# Substitutions in a minibinder against a predicted antirepressor protein Cro

The target is a predicted antirepressor protein Cro, or possibly one domain of it: MNPTIKTAINIVGSQKKLGEACDVSQQAVYKWLHNKAKVSPEHVNSIVNATKGKIQAHQIRPDLPKLFPSPKTVPSA

The starting design is a 71-residue minibinder: SSEYFGLSREEERTLERFLRRLIRRHRRENGRPVDEEEMYRRFRRVFHVEPSREGAEVIRRIVRRLEREMQ

In silico complex, binder last:
């Protein structure tokens, strides 16, 4: 089970509700939850938005650190 | 070898899959190839991050290659 997706589901309320927020089927969310499919990049932001930023992009796809970098210290000006 | 600057193999595969989908959708909707700059703008919209200079060059090379493969 994917703990990040499980947390996202708990925040949003259900697998169905997360699917609606991401414009995907509940089956797609089930596959994310059970590690049957990785979240496609175009859906990473919809999960971030659906959870109001409580789940961040780098947590959803930690295998893609150059594409979804972890926030660090704010780059100095 | 897979020497895209700084990208892992999973990142490279993911980026190529993403770009291929966008190129196909663009051709279907507009009847013409996507240019590299539009692909770059769409990349930024999806990832909400500015790619590094090296990352932007990688994107341009991938898009150019995929467009040649799809003609």
């Amino acid at each position: 089970m994917n703990p990040t997706i499980k947390t996202a589901i708990n925040i949003v309320g259900s697998q169905k509700k997360l699917g609606e927020a991401c414009d995907v089927s509940q089956q797609a969310v089930y596959k994310w939850l059970h590690n049957k499919a990785k979240v496609s990049p175009e859906h990473v932001n919809s999960i971030v938005n659906a959870t109001k930023g409580k789940i961040q992009a780098h947590q959803i796809r930690p295998d893609l650190p150059k594409l979804f970098p972890s926030p660090k210290t704010v780059p100095s000006a | 070898s897979s020497e895209y600057f700084g990208l892992s193999r999973e990142e490279e595969r993911t980026l190529e899959r993403f770009l291929r989908r966008l190129i196909r959708r663009h051709r279907r909707e507009n009847g013409r190839p996507v240019d590299e700059e539009e692909m770059y703008r769409r990349f930024r919209r999806v990832f909400h991050v500015e790619p590094s200079r090296e990352g932007a060059e990688v994107i341009r090379r991938i898009v150019r290659r995929l467009e040649r493969e799809m003609q």

The target site has a helical part (Pro41, Glu42 and Asn45) and a loop stretch from Arg61 to Pro69. In the loop, charged Arg61, Asp63 and Lys66 lie among nonpolar Leu64, Pro65, Leu67, Phe68 and Pro69. The starting binder meets this surface with its first two helices and their neighbouring loops.

All structures and binding effects described here are computed, not measured. Each trial alters the best design so far, called the template.

## Trial 1: G6P + E54V

G6P + E54V is predicted to bind more tightly than the starting design. Binder Gly6, in the opening loop, only grazes target Lys66, whereas Pro6 makes a backbone hydrogen bond to it. In helix 3, Glu54 has no stable contact, and Val54 brushes target Leu67. Elsewhere, binder Phe5 and His48 gain contacts while Phe43 and Val49 lose some.

Proline may stiffen the loop, and valine may suit its nonpolar neighbour, but their effects cannot be separated. Both enter the template.

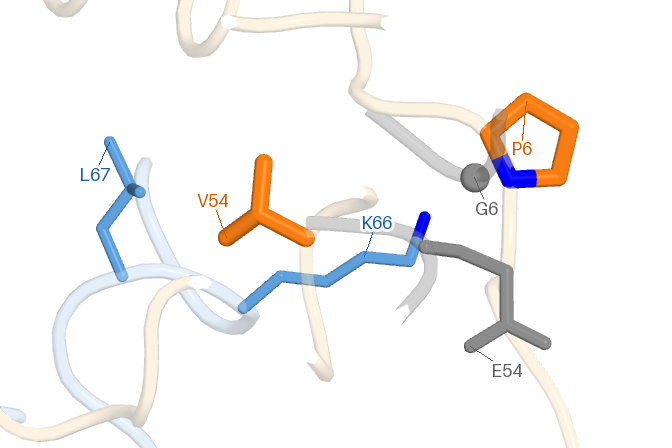
G6P and E54V with target Lys66 and Leu67, showing old side chains in gray, new ones in orange and target residues in blue. Only one of the repeated predictions is pictured each time, with dashes for its possible hydrogen bonds; the description keeps to bonds found in a majority of the models.

## Trial 2: F5M + E11M

F5M + E11M brings a large predicted loss and is discarded. In the template, loop residue Phe5 rests against target Lys66. Binder Glu11, in helix 1, lies along target Leu64 through Leu67 and hydrogen-bonds to the Lys66 backbone.

The variant cannot be placed reliably on the target, so its contacts are unknown. Methionine lacks glutamate's carboxylate, a good hydrogen-bond acceptor, which is a plausible cause, although F5M may contribute.

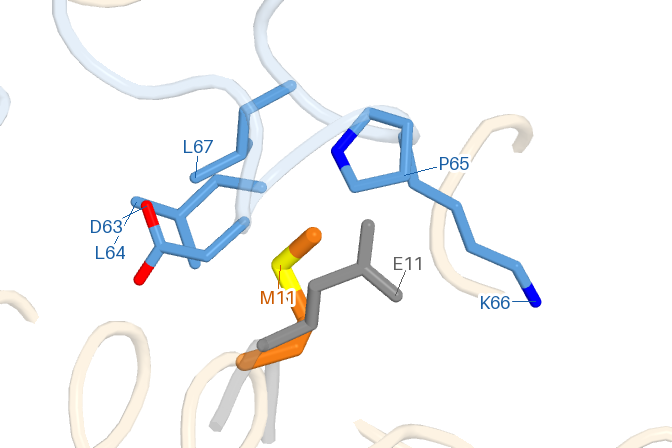
E11M with target Asp63, Leu64, Pro65, Lys66 and Leu67.

## Trial 3: V34I + H48K

With V34I + H48K, the modelled interface improves, and both are carried forward. Binder loop position 34 has no lasting target contact in either form. In the loop after helix 2, His48 hydrogen-bonds to target Asn45 and the Leu67 backbone and touches Phe68, whereas Lys48 simply leans on Asn45.

Meanwhile, binder Phe43 regains target Leu67, and binder Val49 and Arg53 meet target Pro69, though the binder's Pro6 hydrogen bond goes. The loop may settle into a better overall fit, even at the cost of hydrogen bonds.

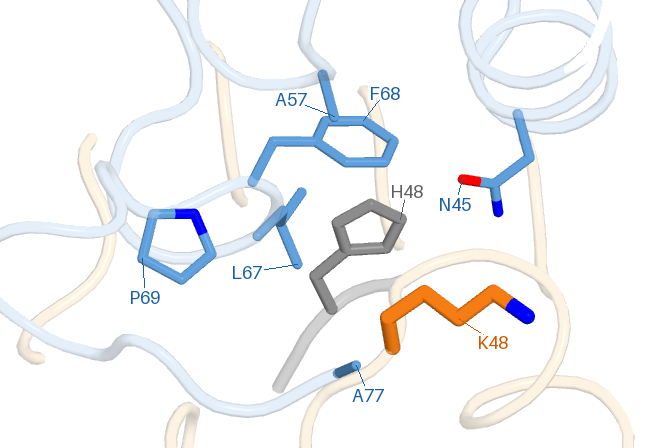
H48K with target residues including Asn45, Leu67, Phe68 and Pro69.

## Trial 4: F18Y + F43L + V46Q

F18Y + F43L + V46Q is predicted to be strongly deleterious, so the template stands. Binder Phe18 in helix 1 touches target Glu42, and Phe43 in helix 2 touches target Leu67; neither replacement keeps a stable contact. Binder Val46 sits against target Pro41 and makes a backbone hydrogen bond to Asn45, but Gln46 only skims the surface.

A smaller side chain at 43 and a polar one at 46 probably loosen the nonpolar packing, though no single substitution can be blamed.

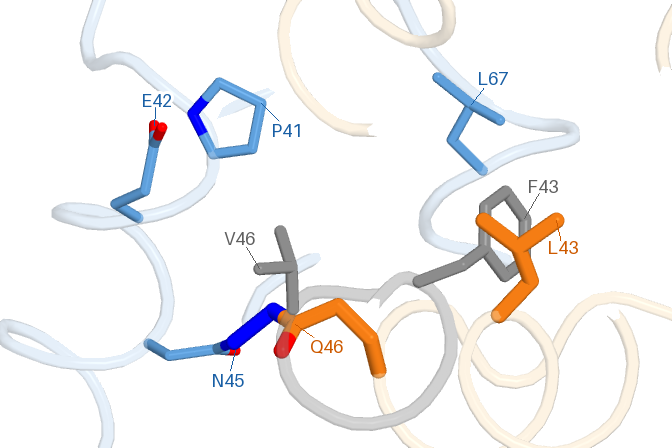
V46Q and F43L with target Pro41, Glu42, Asn45 and Leu67.

## Trial 5: F47V + K48N

The modelled interface deteriorates sharply with F47V + K48N, and neither is kept. Binder Phe47, in helix 2, spans target Pro41, Leu67 and Phe68, while Val47 reaches only Phe68. Binder Asn48 hardly reaches target Asn45, and binder Glu11, Thr14 and Val46 lose some packing too. Valine is probably too small to bridge the two parts of the site as the aromatic ring does, and K48N may add to the loss.

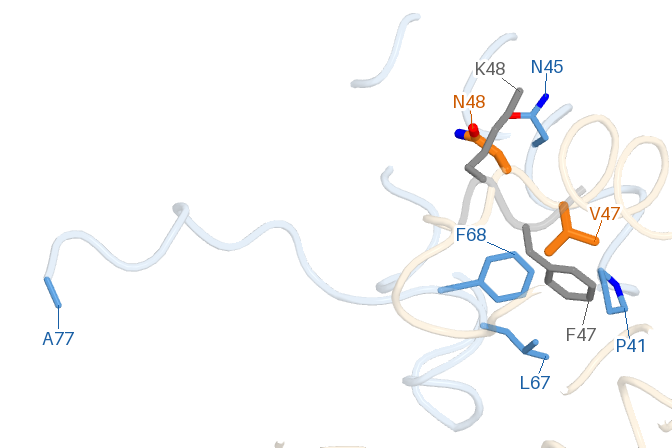
F47V and K48N with target residues including Pro41, Asn45, Leu67 and Phe68.

## Trial 6: L7N + E10M + E11Y

L7N + E10M + E11Y is predicted to bind far more weakly and is dropped. In the template, loop residue Leu7 contacts target Lys66, Glu10 in helix 1 forms a salt bridge with target Arg61, and binder Glu11 holds the target loop's backbone. No trustworthy bound arrangement emerges for the variant. As in trial 2, this coincides with removing the carboxylate at 11, which casts suspicion on that change without isolating it.

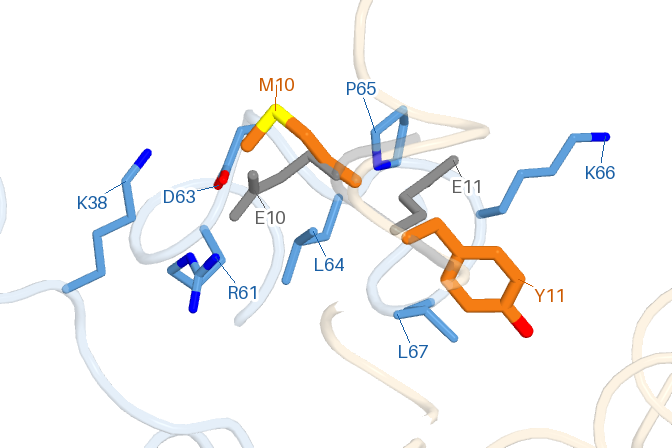
E11Y and E10M, overlaid on the template's pose, with target residues including Arg61, Asp63, Lys66 and Leu67.

## Trial 7: P6D + K48V

P6D + K48V is predicted to be harmful, leaving the template unchanged. Binder Asp6 makes a backbone hydrogen bond to target Lys66, which the template's Pro6 only brushes. Binder Val48 exchanges lysine's contact with target Asn45 for Phe68, Pro69 and a backbone bond to Leu67. However, binder Thr14 loses target Leu67, and binder Arg53 loses target Pro69. The new contacts may come at the expense of the wider fit.

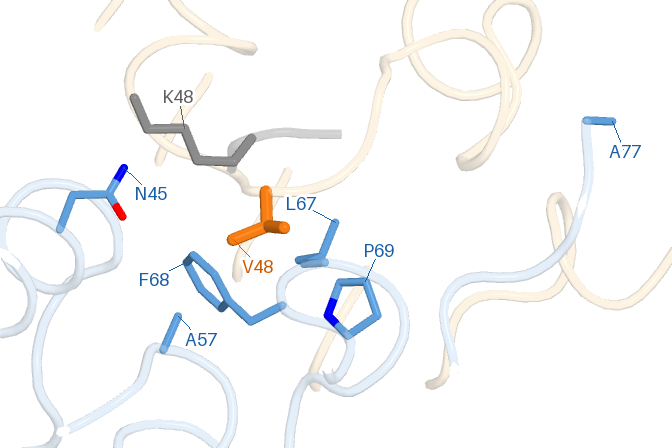
K48V with target residues including Asn45, Leu67, Phe68 and Pro69.

## Trial 8: R42A + V49I + G55M

R42A + V49I + G55M gives a predicted gain and becomes the template. Binder position 42, in helix 2, has no stable target contact before or after. Binder loop residue Val49 touches target Pro69, and the larger Ile49 reaches Leu67 as well. In helix 3, Met55 lies against target Lys66 and Leu67, where glycine made no lasting contact. Fuller nonpolar coverage of target Leu67 is a likely explanation, with the credit belonging to the set.

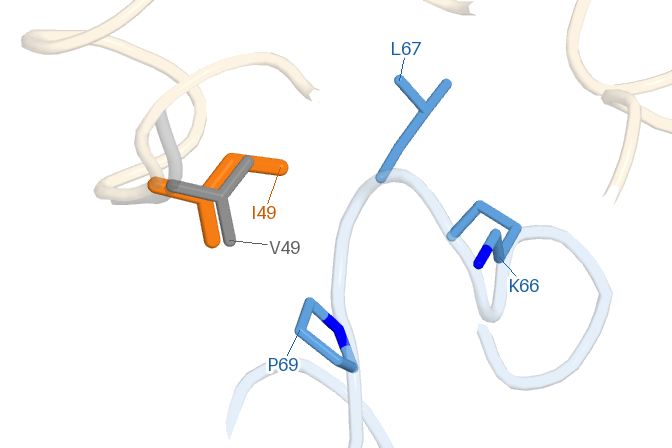
V49I with target Lys66, Leu67 and Pro69.

## Trial 9: F5V + E11D

F5V + E11D produces a predicted loss and is not kept. Binder Val5 still touches target Lys66. Binder Asp11 hydrogen-bonds to the backbone of target Lys66 and Leu67 but gives up Pro65, and binder Glu10 loses its salt bridge with target Arg61. The shorter acid may preserve backbone recognition only by drawing helix 1 into a less favorable position.

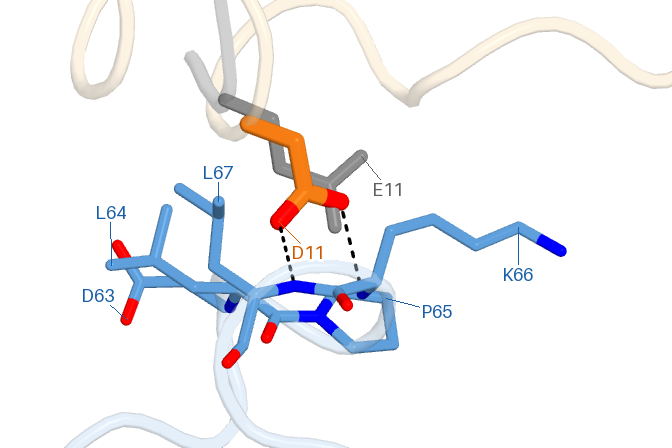
E11D with target Asp63, Leu64, Pro65, Lys66 and Leu67.

## Trial 10: R17D + Y40I

R17D + Y40I is predicted to be neutral, and the template stays. Binder positions 17 (helix 1) and 40 (helix 2) make no persistent target contact in either version, which may explain why even a charge reversal is tolerated. Binder Met55 loses target Lys66 without evident cost.

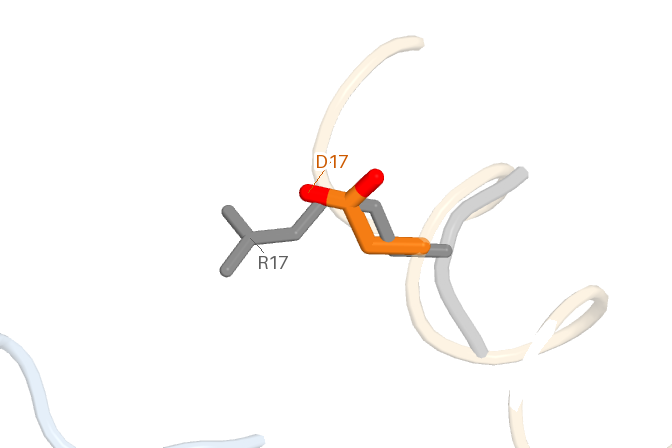
R17D, with no target residue near enough to draw.

## Trial 11: F5E + E10A

F5E + E10A leaves predicted binding about the same and is not adopted. Binder Glu5 keeps phenylalanine's packing against target Lys66 and adds a salt bridge to it. Binder Ala10 gives up the bridge to target Arg61 but also removes a negative charge from beside target Asp63. These electrostatic changes may roughly cancel.

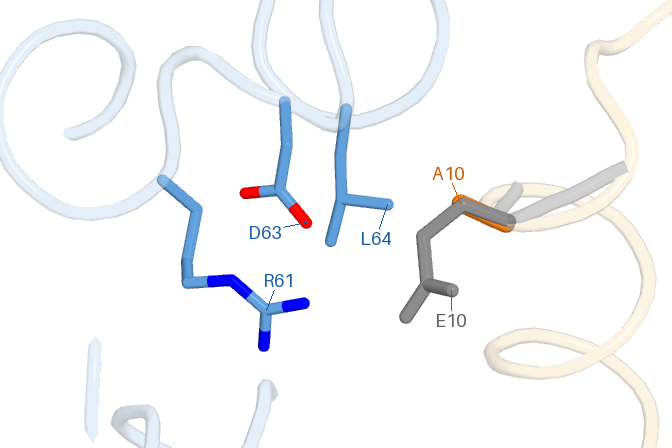
E10A with target Arg61, Asp63 and Leu64.

## Trial 12: E10A + K48P

E10A + K48P is predicted to bind more weakly and is set aside. Binder Ala10 only grazes target Asp63 and Leu64, while binder Pro48 contacts target Phe68 instead of Asn45. In helix 2, Phe43 loses target Leu67 and Val46 loses its hydrogen bond to target Asn45. Since E10A was tolerated in trial 11, proline is the likelier cause, perhaps because its constrained backbone disturbs the adjoining helix.

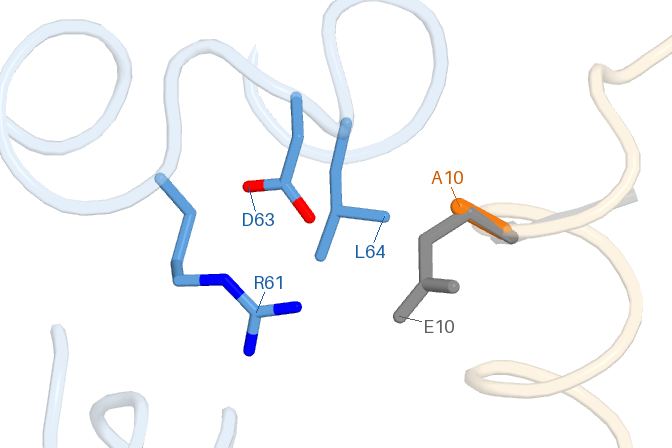
E10A beside target Arg61, Asp63 and Leu64.

## Trial 13: R13E + I62V

R13E + I62V is predicted to be harmless but does not displace the template. Neither binder position 13 (helix 1) nor 62 (helix 3) engages the target steadily, before or after. Binder Thr14 and Val46 lose target Leu67 and Glu42 respectively, suggesting that those particular contacts are dispensable.

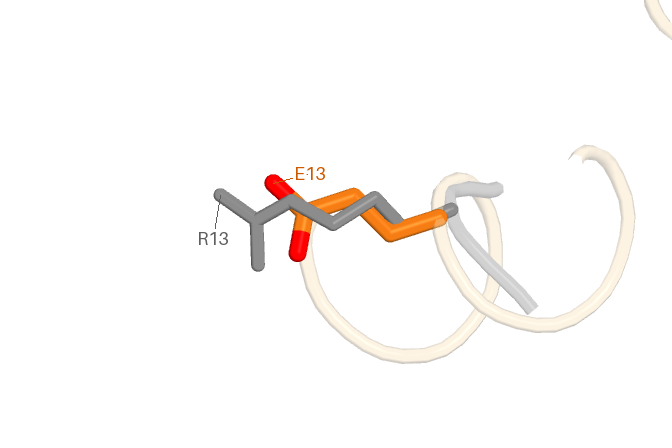
R13E, with no target residue within drawing range.

## Trial 14: F5E + T14D + V63L

The modelled interface rates about the same with F5E + T14D + V63L, so none is retained. Binder Thr14, in helix 1, touches target Pro41, Leu64 and Leu67. Its replacement, Asp14, keeps Leu64 and forms a salt bridge with target Arg61, but approaches the like-charged Asp63. The attraction may offset the repulsion and lost packing. Binder Glu5 still meets target Lys66, and position 63 in helix 3 remains without stable contact.

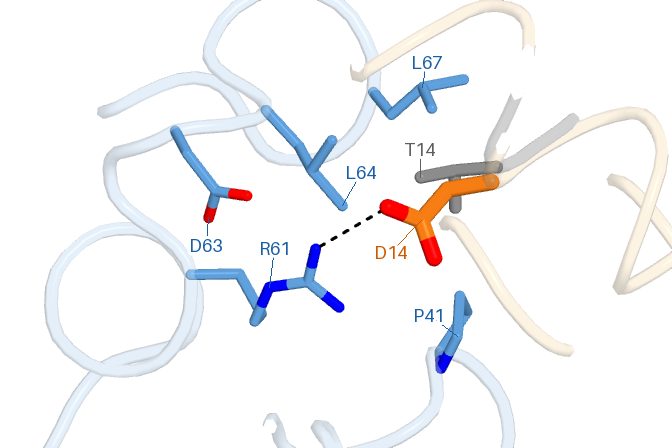
T14D with target Pro41, Arg61, Asp63, Leu64 and Leu67.

## Trial 15: K48E + I49V

K48E + I49V is predicted to be deleterious and is discarded. Binder Glu48 stays against target Asn45 and adds a hydrogen bond, while binder Val49 keeps target Pro69 but loses Leu67. The reduced packing, the charge reversal, or both could be responsible.

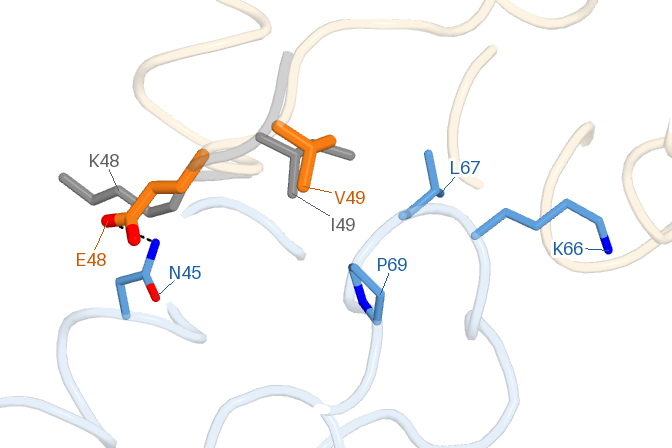
I49V and K48E with target Asn45, Lys66, Leu67 and Pro69.

## Trial 16: E10A + E67Q

E10A + E67Q yields no clear predicted gain or loss, and the template holds. Binder Ala10 again sheds both the attraction to target Arg61 and the repulsion from Asp63, possibly an even trade. Binder position 67, in helix 3, has no lasting target contact with either side chain.

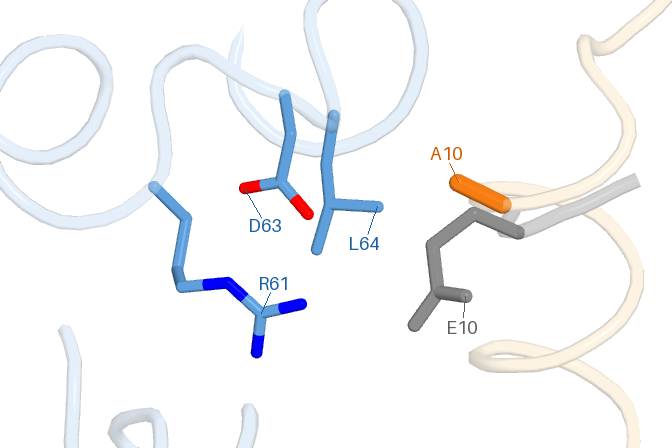
E10A near target Arg61, Asp63 and Leu64.

## Trial 17: E10A + V63L

E10A + V63L is predicted to be neutral and is not carried forward. Binder Ala10 lightly touches target Asp63 and Leu64, and binder Leu63, like the valine before it, makes no stable contact. The repeated result suggests that binder Glu10 offers little net benefit despite its salt bridge.

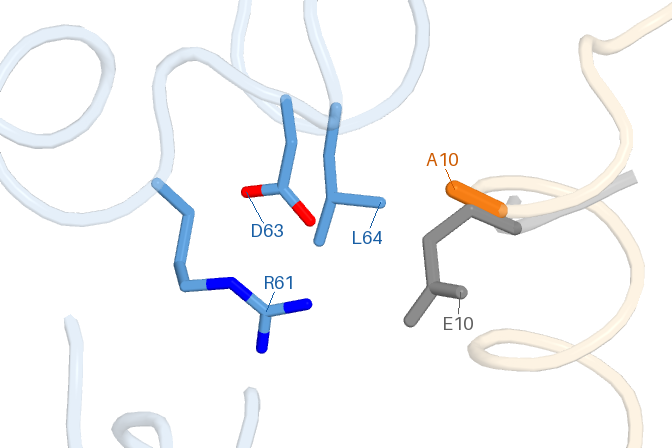
E10A alongside target Arg61, Asp63 and Leu64.

## The final design

The best design comes from trial 8 and carries G6P + V34I + R42A + H48K + V49I + E54V + G55M: SSEYFPLSREEERTLERFLRRLIRRHRRENGRPIDEEEMYRAFRRVFKIEPSRVMAEVIRRIVRRLEREMQ

It is predicted to bind far more tightly than the starting design, and its interface is modelled with confidence.

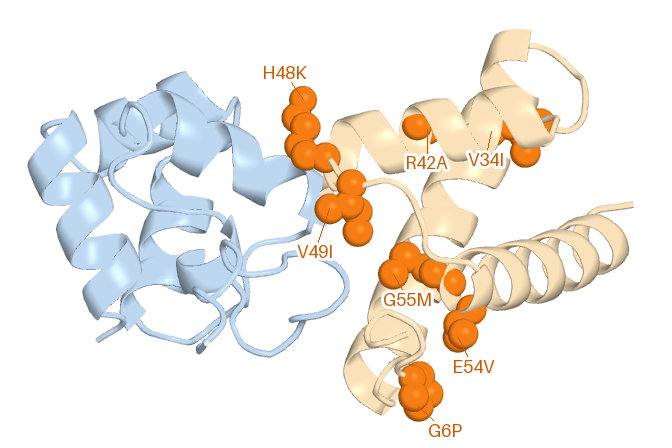
The final complex, with the target in pale blue, the binder in pale orange and side chains that differ from the start as orange spheres.

## What this target wants from a binder

Because every trial combines substitutions, the preferences at single positions are inferences. The predictions favor a nonpolar surface over target Pro41, Leu67, Phe68 and Pro69, supplied by binder Phe43, Val46, Phe47, Ile49 and Met55. Variants with smaller side chains at 43, 47 or 49, or glutamine at 46, all show predicted losses.

They also favor glutamate at binder position 11, where it lies along the target loop and bonds to the Lys66 backbone. Aspartate there accompanies a predicted loss, and methionine or tyrosine a large one. At binder position 48 they favor lysine against target Asn45, with designs carrying histidine, asparagine, valine, proline or glutamate faring worse.

Binder positions 5, 10 and 14 appear more tolerant, and salt bridges to target Arg61 show no clear advantage, perhaps because target Asp63 is so close. Overall, the predictions favor keeping binder Glu11 and Lys48, surrounding target Leu67 with sizeable hydrophobic side chains, and avoiding smaller or polar replacements in that cluster.